A nanobody against a bacterial DUF4440 domain protein

The starting design was a nanobody that set all three of its CDR loops against a bacterial DUF4440 domain-containing protein. Everything said here about structure and binding comes from computational prediction, not from measurement. Residues are numbered sequentially along each chain, not by an antibody convention.

Target: MTVQADLAAFFADYVEAFARRDPDRLSDLWEPVGLFPSPTGNFAMPRAAFRDHCVTLMEFYRQQGVVRPVGDLLSAEALFPDVAQARMAYRMLGEAGEIIATWEHVYILRRSDRWRISLTIADGEMAAWADKGVDL

Starting nanobody: QVQLVESGGGLVQAGDSLRLSCAASGRLVFVIALGWFRQAPGKERERVASILKSGDDTDYADSVKGRFTISRDNAKRTLYLQMNTLKPEDTAVYYCAADALGYKVYWGQGTQVTVSS

Structure prediction before any mutation:
């Protein structure tokens, strides 16, 4: 199975977990410690912290009128055997099917017994909410 | 919008301790990390300490390791910096920071710490 097919299935699972508000599944799709490079540091986030962050995000999305998150895998590239880079586009849909916000994030994933996210460059989401007039 | 207000600075003697506080308000949903920075006259702002919003993954500048401790109280939405064994070289304006990954870093107004020899 190609890395593109593997990661398409992976991110379908990831987006579906957001859609059904399943923070336990979301955190399980990450490595035990995930990396978030940032202007003030390179933060190492354990699954429990990431799970709690996801709970906070899900409530925020509800408050913004999001009823259905949708994701599109824009690219998937094997960098080494069992190490890959992916780019995802997200569309956060409202009740009438309108796009409330959209952004792209980049991921590094590793495969041991299965694929998991090791690192994300999560630079798009807040800008997208600011562009929609959300006071952040 | 995230707002940060520092307090607890002042004039102290070398060897003394101070505890800085930072009260956070506003929407912290995208903040993943908090930190203390400082800026001495004529120098660039430098990171002193950082901590995940969860309380995990603390990190310190080499110059303060073993003397300073960053901590937070989620219920009070407050970040702390305990500064022990202060030195004249620690003299600076100390800033609280909140990192909203990929968008911006929110800064407080700063609090002056002056350590006399």
């Amino acid at each position: 199975m190609t890395v593109q097919a593997d990661l398409a299935a992976f991110f379908a699972d990831y987006v579906e977990a957001f859609a059904r508000r399943d923070p336990d599944r979301l955190s399980d799709l990450w490595e035990p410690v995930g990396l978030f490079p940032s202007p003030t540091g390179n933060f190492a986030m354990p699954r429990a912290a990431f799970r709690d962050h996801c709970v906070t995000l899900m409530e925020f999305y509800r408050q913004q009128g999001v009823v259905r998150p949708v994701g599109d895998l824009l690219s998937a590239e094997a960098l080494f055997p069992d190490v890959a880079q992916a780019r995802m586009a997200y569309r956060m849909l409202g009740e009438a099917g309108e796009i409330i916000a959209t952004w792209e994030h980049v991921y590094i994933l590793r495969r041991s017994d299965r694929w998991r996210i090791s690192l994300t460059i999560a630079d798009g989401e807040m800008a997208a909410w600011a562009d929609k007039g959300v006071d952040l | 919008q995230v707002q940060l207000v520092e307090s607890g600075g002042g004039l102290v003697q070398a060897g003394d301790s101070l505890r800085l506080s930072c009260a956070a308000s506003g929407r912290l949903v995208f903040v993943i990390a908090l930190g203390w920075f400082r800026q001495a006259p004529g120098k660039e702002r430098e990171r002193v300490a950082s901590i995940l919003k969860s309380g995990d993954d603390t990190d310190y500048a080499d110059s303060v390791k073993g003397r300073f401790t960053i901590s937070r109280d989620n219920a009070k939405r407050t970040l702390y910096l305990q500064m022990n064994t202060l030195k004249p070289e620690d003299t600076a304006v100390y800033y609280c920071a909140a990192d909203a990954l990929g968008y911006k870093v929110y800064w407080g107004q700063g609090t002056q710490v002056t350590v006399s020899s």

In CDR1, the binder's Val29 and Phe30 lay against a largely hydrophobic surface that included target Leu57 and Phe60, while its Ile32 met target Phe36, Phe43 and Met45. CDR2 ran along the target from Phe43 to Ala49. In CDR3, the binder's Asp99 hydrogen-bonded to target Ser38 and Thr40, and its Tyr106 to the backbone of target Leu136. Each variant was built on the incumbent, the best design so far, and compared with it.

For the variant taking leucine 52 to isoleucine and tyrosine 106 to leucine, predicted affinity fell. In CDR2, Ile52 kept target Phe43 but lost Met45, and in CDR3, Leu106 gave up the hydrogen bond to target Leu136 without finding a steady partner. Either substitution could have been responsible.

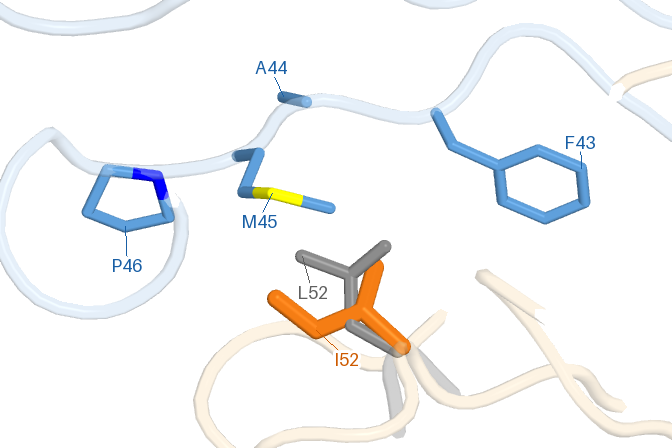
Leucine 52 to isoleucine beside target Phe43 and Met45, with the old side chain gray, the new one orange and the target's residues blue. Dashes in these pictures mark polar contacts in a single prediction; the text follows the consensus of the predictions, so the two can differ.

When arginine 27 to leucine was modelled with isoleucine 32 to tryptophan, both in CDR1, the variant came out far behind the incumbent. Leu27 stayed on target Phe60 and added Met126, while Trp32 exchanged target Phe43 for His53. Framework and CDR2 contacts slipped too, so the bulky indole may have shifted the binder, although it was never tried alone.

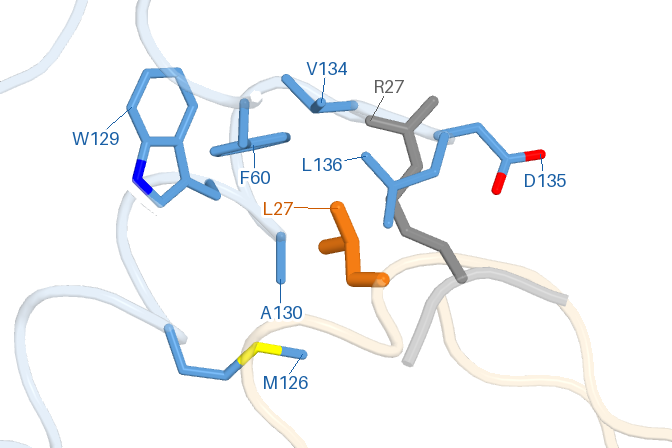
Arginine 27 to leucine, with target Phe60, Met126 and Leu136.

Computed binding deteriorated after alanine 100 to valine and tyrosine 106 to arginine. Arg106 preserved the hydrogen bond to target Leu136, but Val100 only grazed target Met126, where the alanine had sat in contact. The binder's neighbouring Asp99 also lost its bond to the backbone of target Thr40. A branched side chain may have distorted CDR3, but the arginine cannot be excluded.

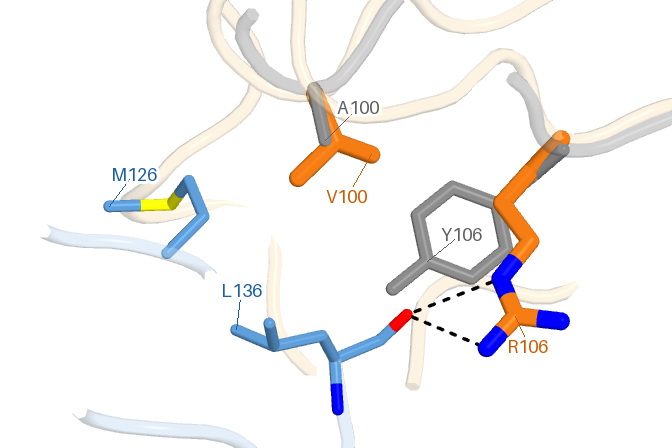
Alanine 100 to valine and tyrosine 106 to arginine, near target Met126 and Leu136.

With valine 105 to histidine, in CDR3, predicted affinity fell sharply. The histidine still rested on target Thr40, but the binder's framework Phe37 lost that same residue, and its Leu52 left target Phe43. I would infer that the larger, more polar ring crowded a spot that suited valine.

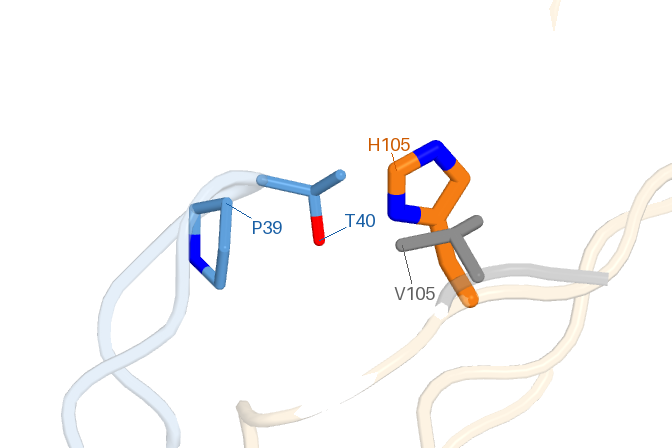
Valine 105 to histidine beside target Pro39 and Thr40.

Phenylalanine 30 to leucine, together with aspartate 57 to lysine, was predicted to finish behind the incumbent. The aromatic ring had spanned target Leu57, Phe60, Glu125, Met126, Trp129 and Leu136, whereas leucine reached only Met126 and Leu136. In CDR2, Lys57 lost the aspartate's hydrogen bond to the backbone of target Ala44. Both losses plausibly mattered.

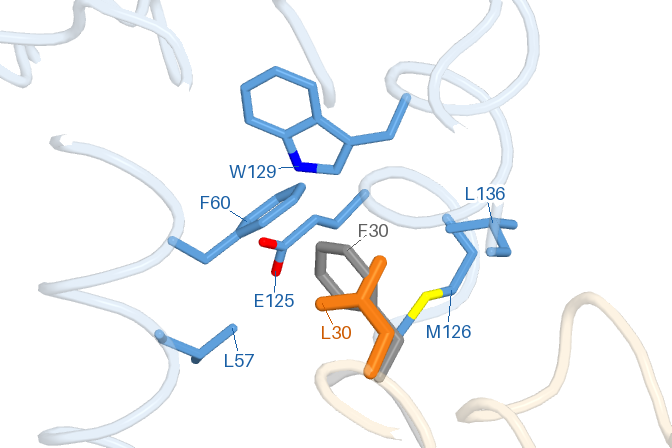
Phenylalanine 30 to leucine among target Leu57, Phe60, Met126, Trp129 and Leu136.

After tyrosine 106 to phenylalanine, modelled binding remained comparable. Removing the hydroxyl removed the bond to target Leu136, but the ring settled against target Met126. That bond was apparently dispensable when hydrophobic contact could replace it. The starting design remained the incumbent.

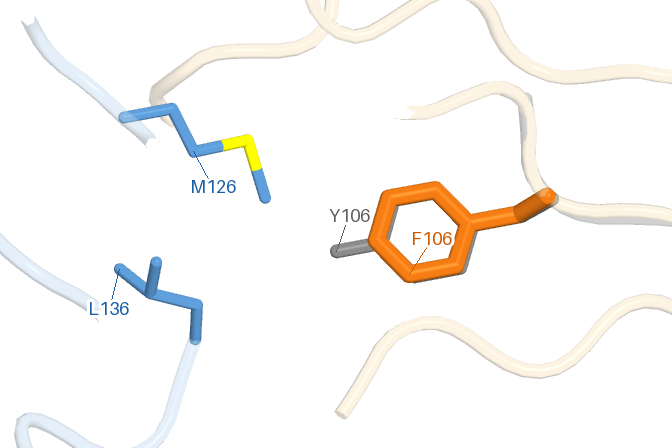
Tyrosine 106 to phenylalanine, with target Met126 and Leu136.

For the tyrosine 106 to glutamate variant, computed affinity dropped. Like the earlier leucine, glutamate found no lasting contact, and the binder's CDR2 loosened from target Ala44 and Pro46. A carboxylate probably suited the nonpolar surroundings less well than an aromatic ring.

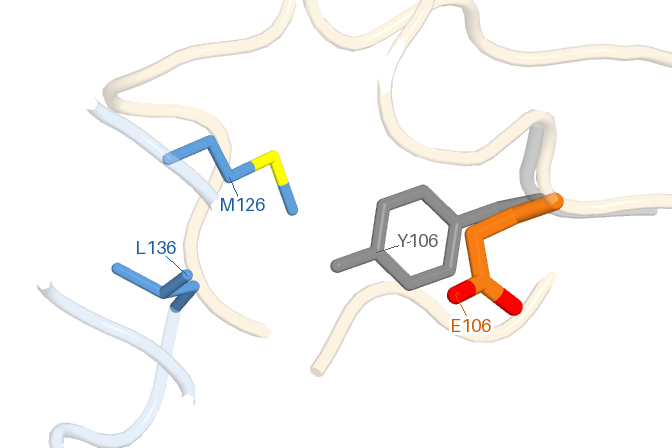
Tyrosine 106 to glutamate, with target Met126 and Leu136.

Aspartate 99 to glutamate came out ahead in the predictions and became the incumbent. The longer side chain kept the hydrogen bonds to target Ser38 and Thr40, apart from the one to the Thr40 backbone, and now reached target Phe43. Elsewhere the binder's Leu101 gained target His53 and its Tyr103 gained target Pro37, while its Leu52 disengaged. The benefit may have come from this resettling as much as from the glutamate's own contacts.

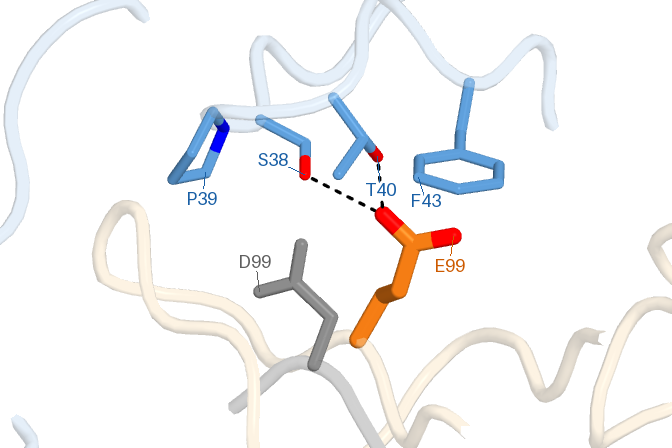
Aspartate 99 to glutamate among target Ser38, Pro39, Thr40 and Phe43.

Following serine 54 to tyrosine and lysine 104 to tyrosine, predicted binding improved, and both were carried forward. In CDR2, serine had touched only target Ala49, whereas Tyr54 lay along the helix over Ala49, Asp52 and His53 and hydrogen-bonded to Thr56. In CDR3, Tyr104 left the lysine's contact with target Met126 and merely brushed Pro39. The contacts point toward Tyr54, but no variant separated the two.

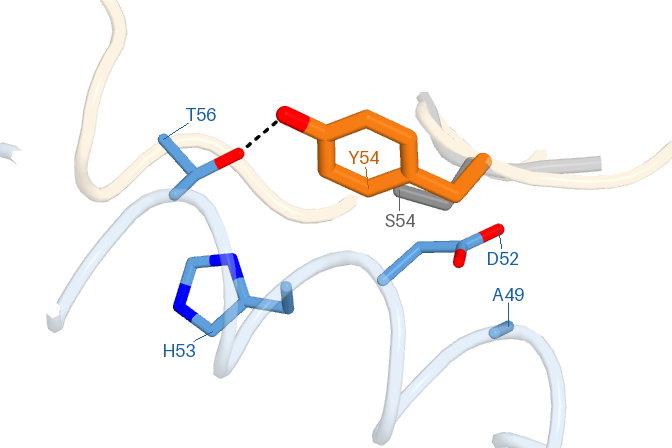
Serine 54 to tyrosine beside target Ala49, Asp52, His53 and Thr56.

With leucine 101 to glutamate, in CDR3, expected affinity rose, and this variant became the incumbent. Leucine had leaned on target Phe36; glutamate instead lay against target His53 and hydrogen-bonded to it, while the binder's Tyr104 picked up target Met126. These gains presumably outweighed placing a negative charge near target Asp123 and Glu125.

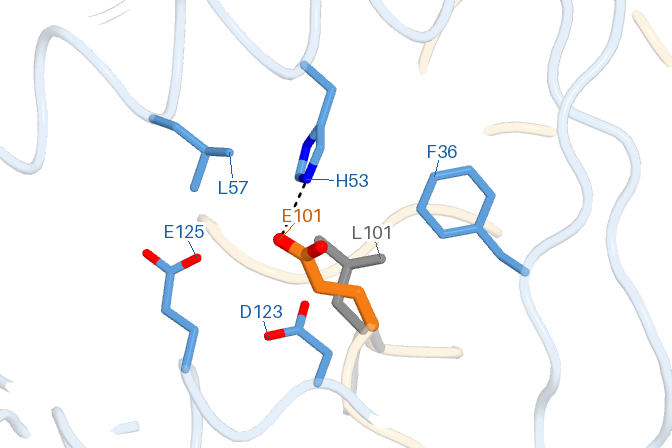
Leucine 101 to glutamate, with target Phe36, His53, Asp123 and Glu125.

When glutamate 99 to glycine was modelled, it landed far behind the incumbent. No reliable binding pose emerged, so there were no new contacts to read. Glycine cannot supply the side-chain bonds to target Ser38 and Thr40, and it makes a loop more flexible; either could have unseated CDR3.

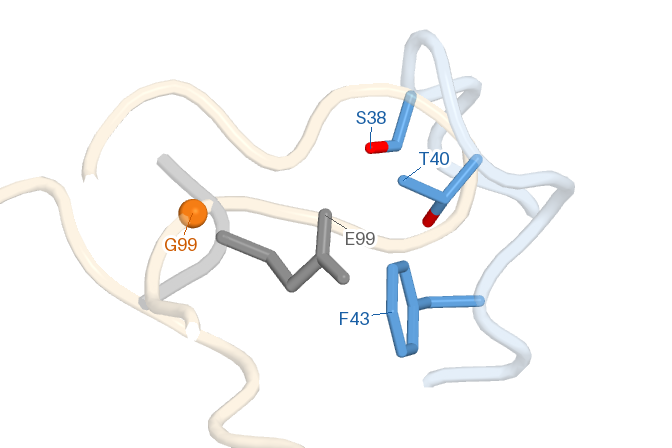
Glutamate 99 to glycine, laid onto the earlier design's pose, with target Ser38, Thr40 and Phe43.

Computed binding after arginine 27 to lysine was much the same, and the arginine was kept. By then this side chain lay against target Val134 and Leu136, and lysine did likewise. The contact seemed to need nothing particular to the guanidinium group.

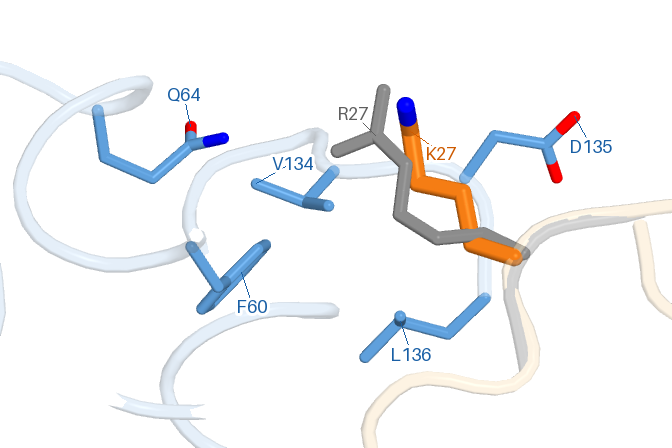
Arginine 27 to lysine near target Val134, Asp135 and Leu136.

For the serine 50 to tyrosine variant, in CDR2, predicted affinity stayed level. Serine had hardly reached target Phe43, and tyrosine made proper contact with it. The contacts do not explain why this brought no benefit, and the serine stayed.

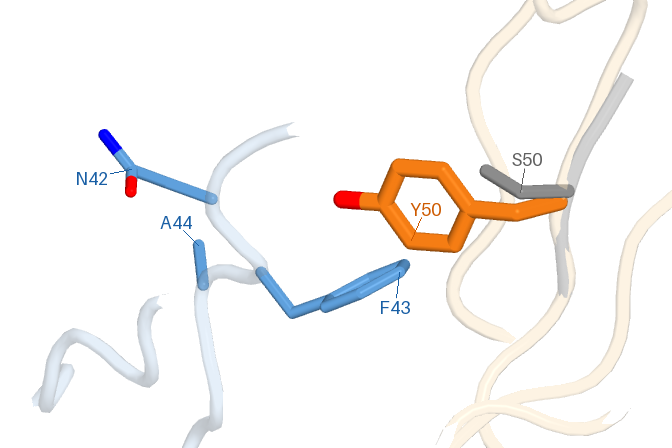
Serine 50 to tyrosine beside target Asn42, Phe43 and Ala44.

Returning glutamate 99 to aspartate gave a variant predicted to be level with the incumbent, which was retained. Aspartate hydrogen-bonded to target Ser38 and Thr40 and this time also reached Phe43. Glutamate's earlier advantage therefore seems to have depended on the surrounding residues, with either acid serving in this background.

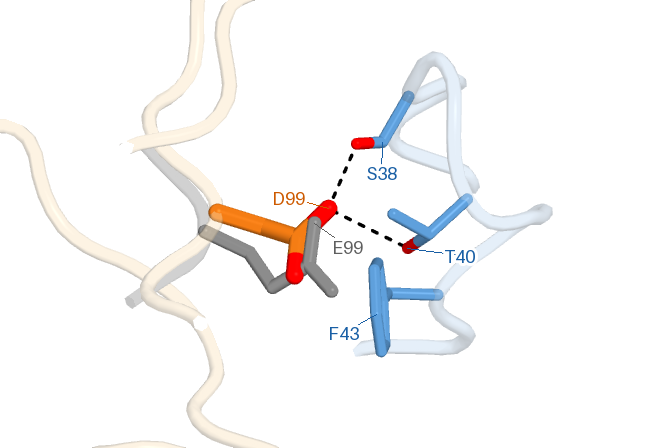
Glutamate 99 to aspartate, with target Ser38, Thr40 and Phe43.

After valine 31 to alanine and tyrosine 103 to aspartate, modelled binding deteriorated greatly. In CDR1, position 31 only skimmed target His53 with either side chain, though the binder's nearby Val29 lost target Thr56 and Leu57. In CDR3, Tyr103 had covered target Pro37, Ser38 and Pro39, and aspartate kept only Pro39. Aromatic rings stack well on proline, so I suspect the lost tyrosine, but valine 31 may have helped shape CDR1.

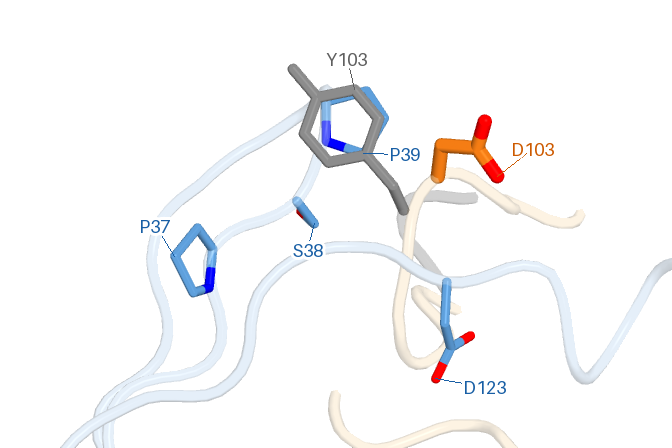
Tyrosine 103 to aspartate, with target Pro37, Ser38, Pro39 and Asp123.

The best design overall combined serine 54 to tyrosine, aspartate 99 to glutamate, leucine 101 to glutamate and lysine 104 to tyrosine. It was predicted to bind far better than the starting nanobody, and its interface was modelled with confidence.

Final nanobody: QVQLVESGGGLVQAGDSLRLSCAASGRLVFVIALGWFRQAPGKERERVASILKYGDDTDYADSVKGRFTISRDNAKRTLYLQMNTLKPEDTAVYYCAAEAEGYYVYWGQGTQVTVSS

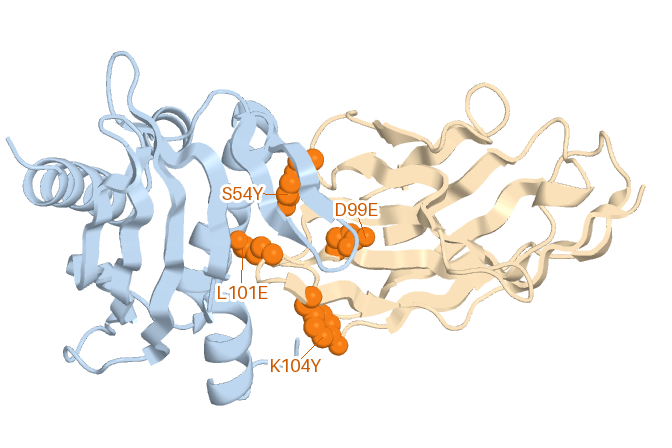
The whole final complex, with the target pale blue, the binder pale orange and the side chains that differ from the start shown as orange spheres.

For this target, the predictions favor an acid at binder position 99 to engage target Ser38 and Thr40, and glutamate at binder position 101 to meet target His53. They favor a compact valine at binder position 105 and an aromatic ring at 106, beside target Met126 and Leu136. With less certainty, since these positions changed only in pairs, they favor binder Phe30 on the hydrophobic patch around target Phe60 and Trp129, binder Tyr54 along the helix bearing target His53, and binder Tyr103 over target Pro37 to Pro39. Binder positions 27 and 50 appear more forgiving. The substitutions to avoid are glycine at 99, histidine at 105 and glutamate at 106, and extra bulk at 32 or 100 deserves caution.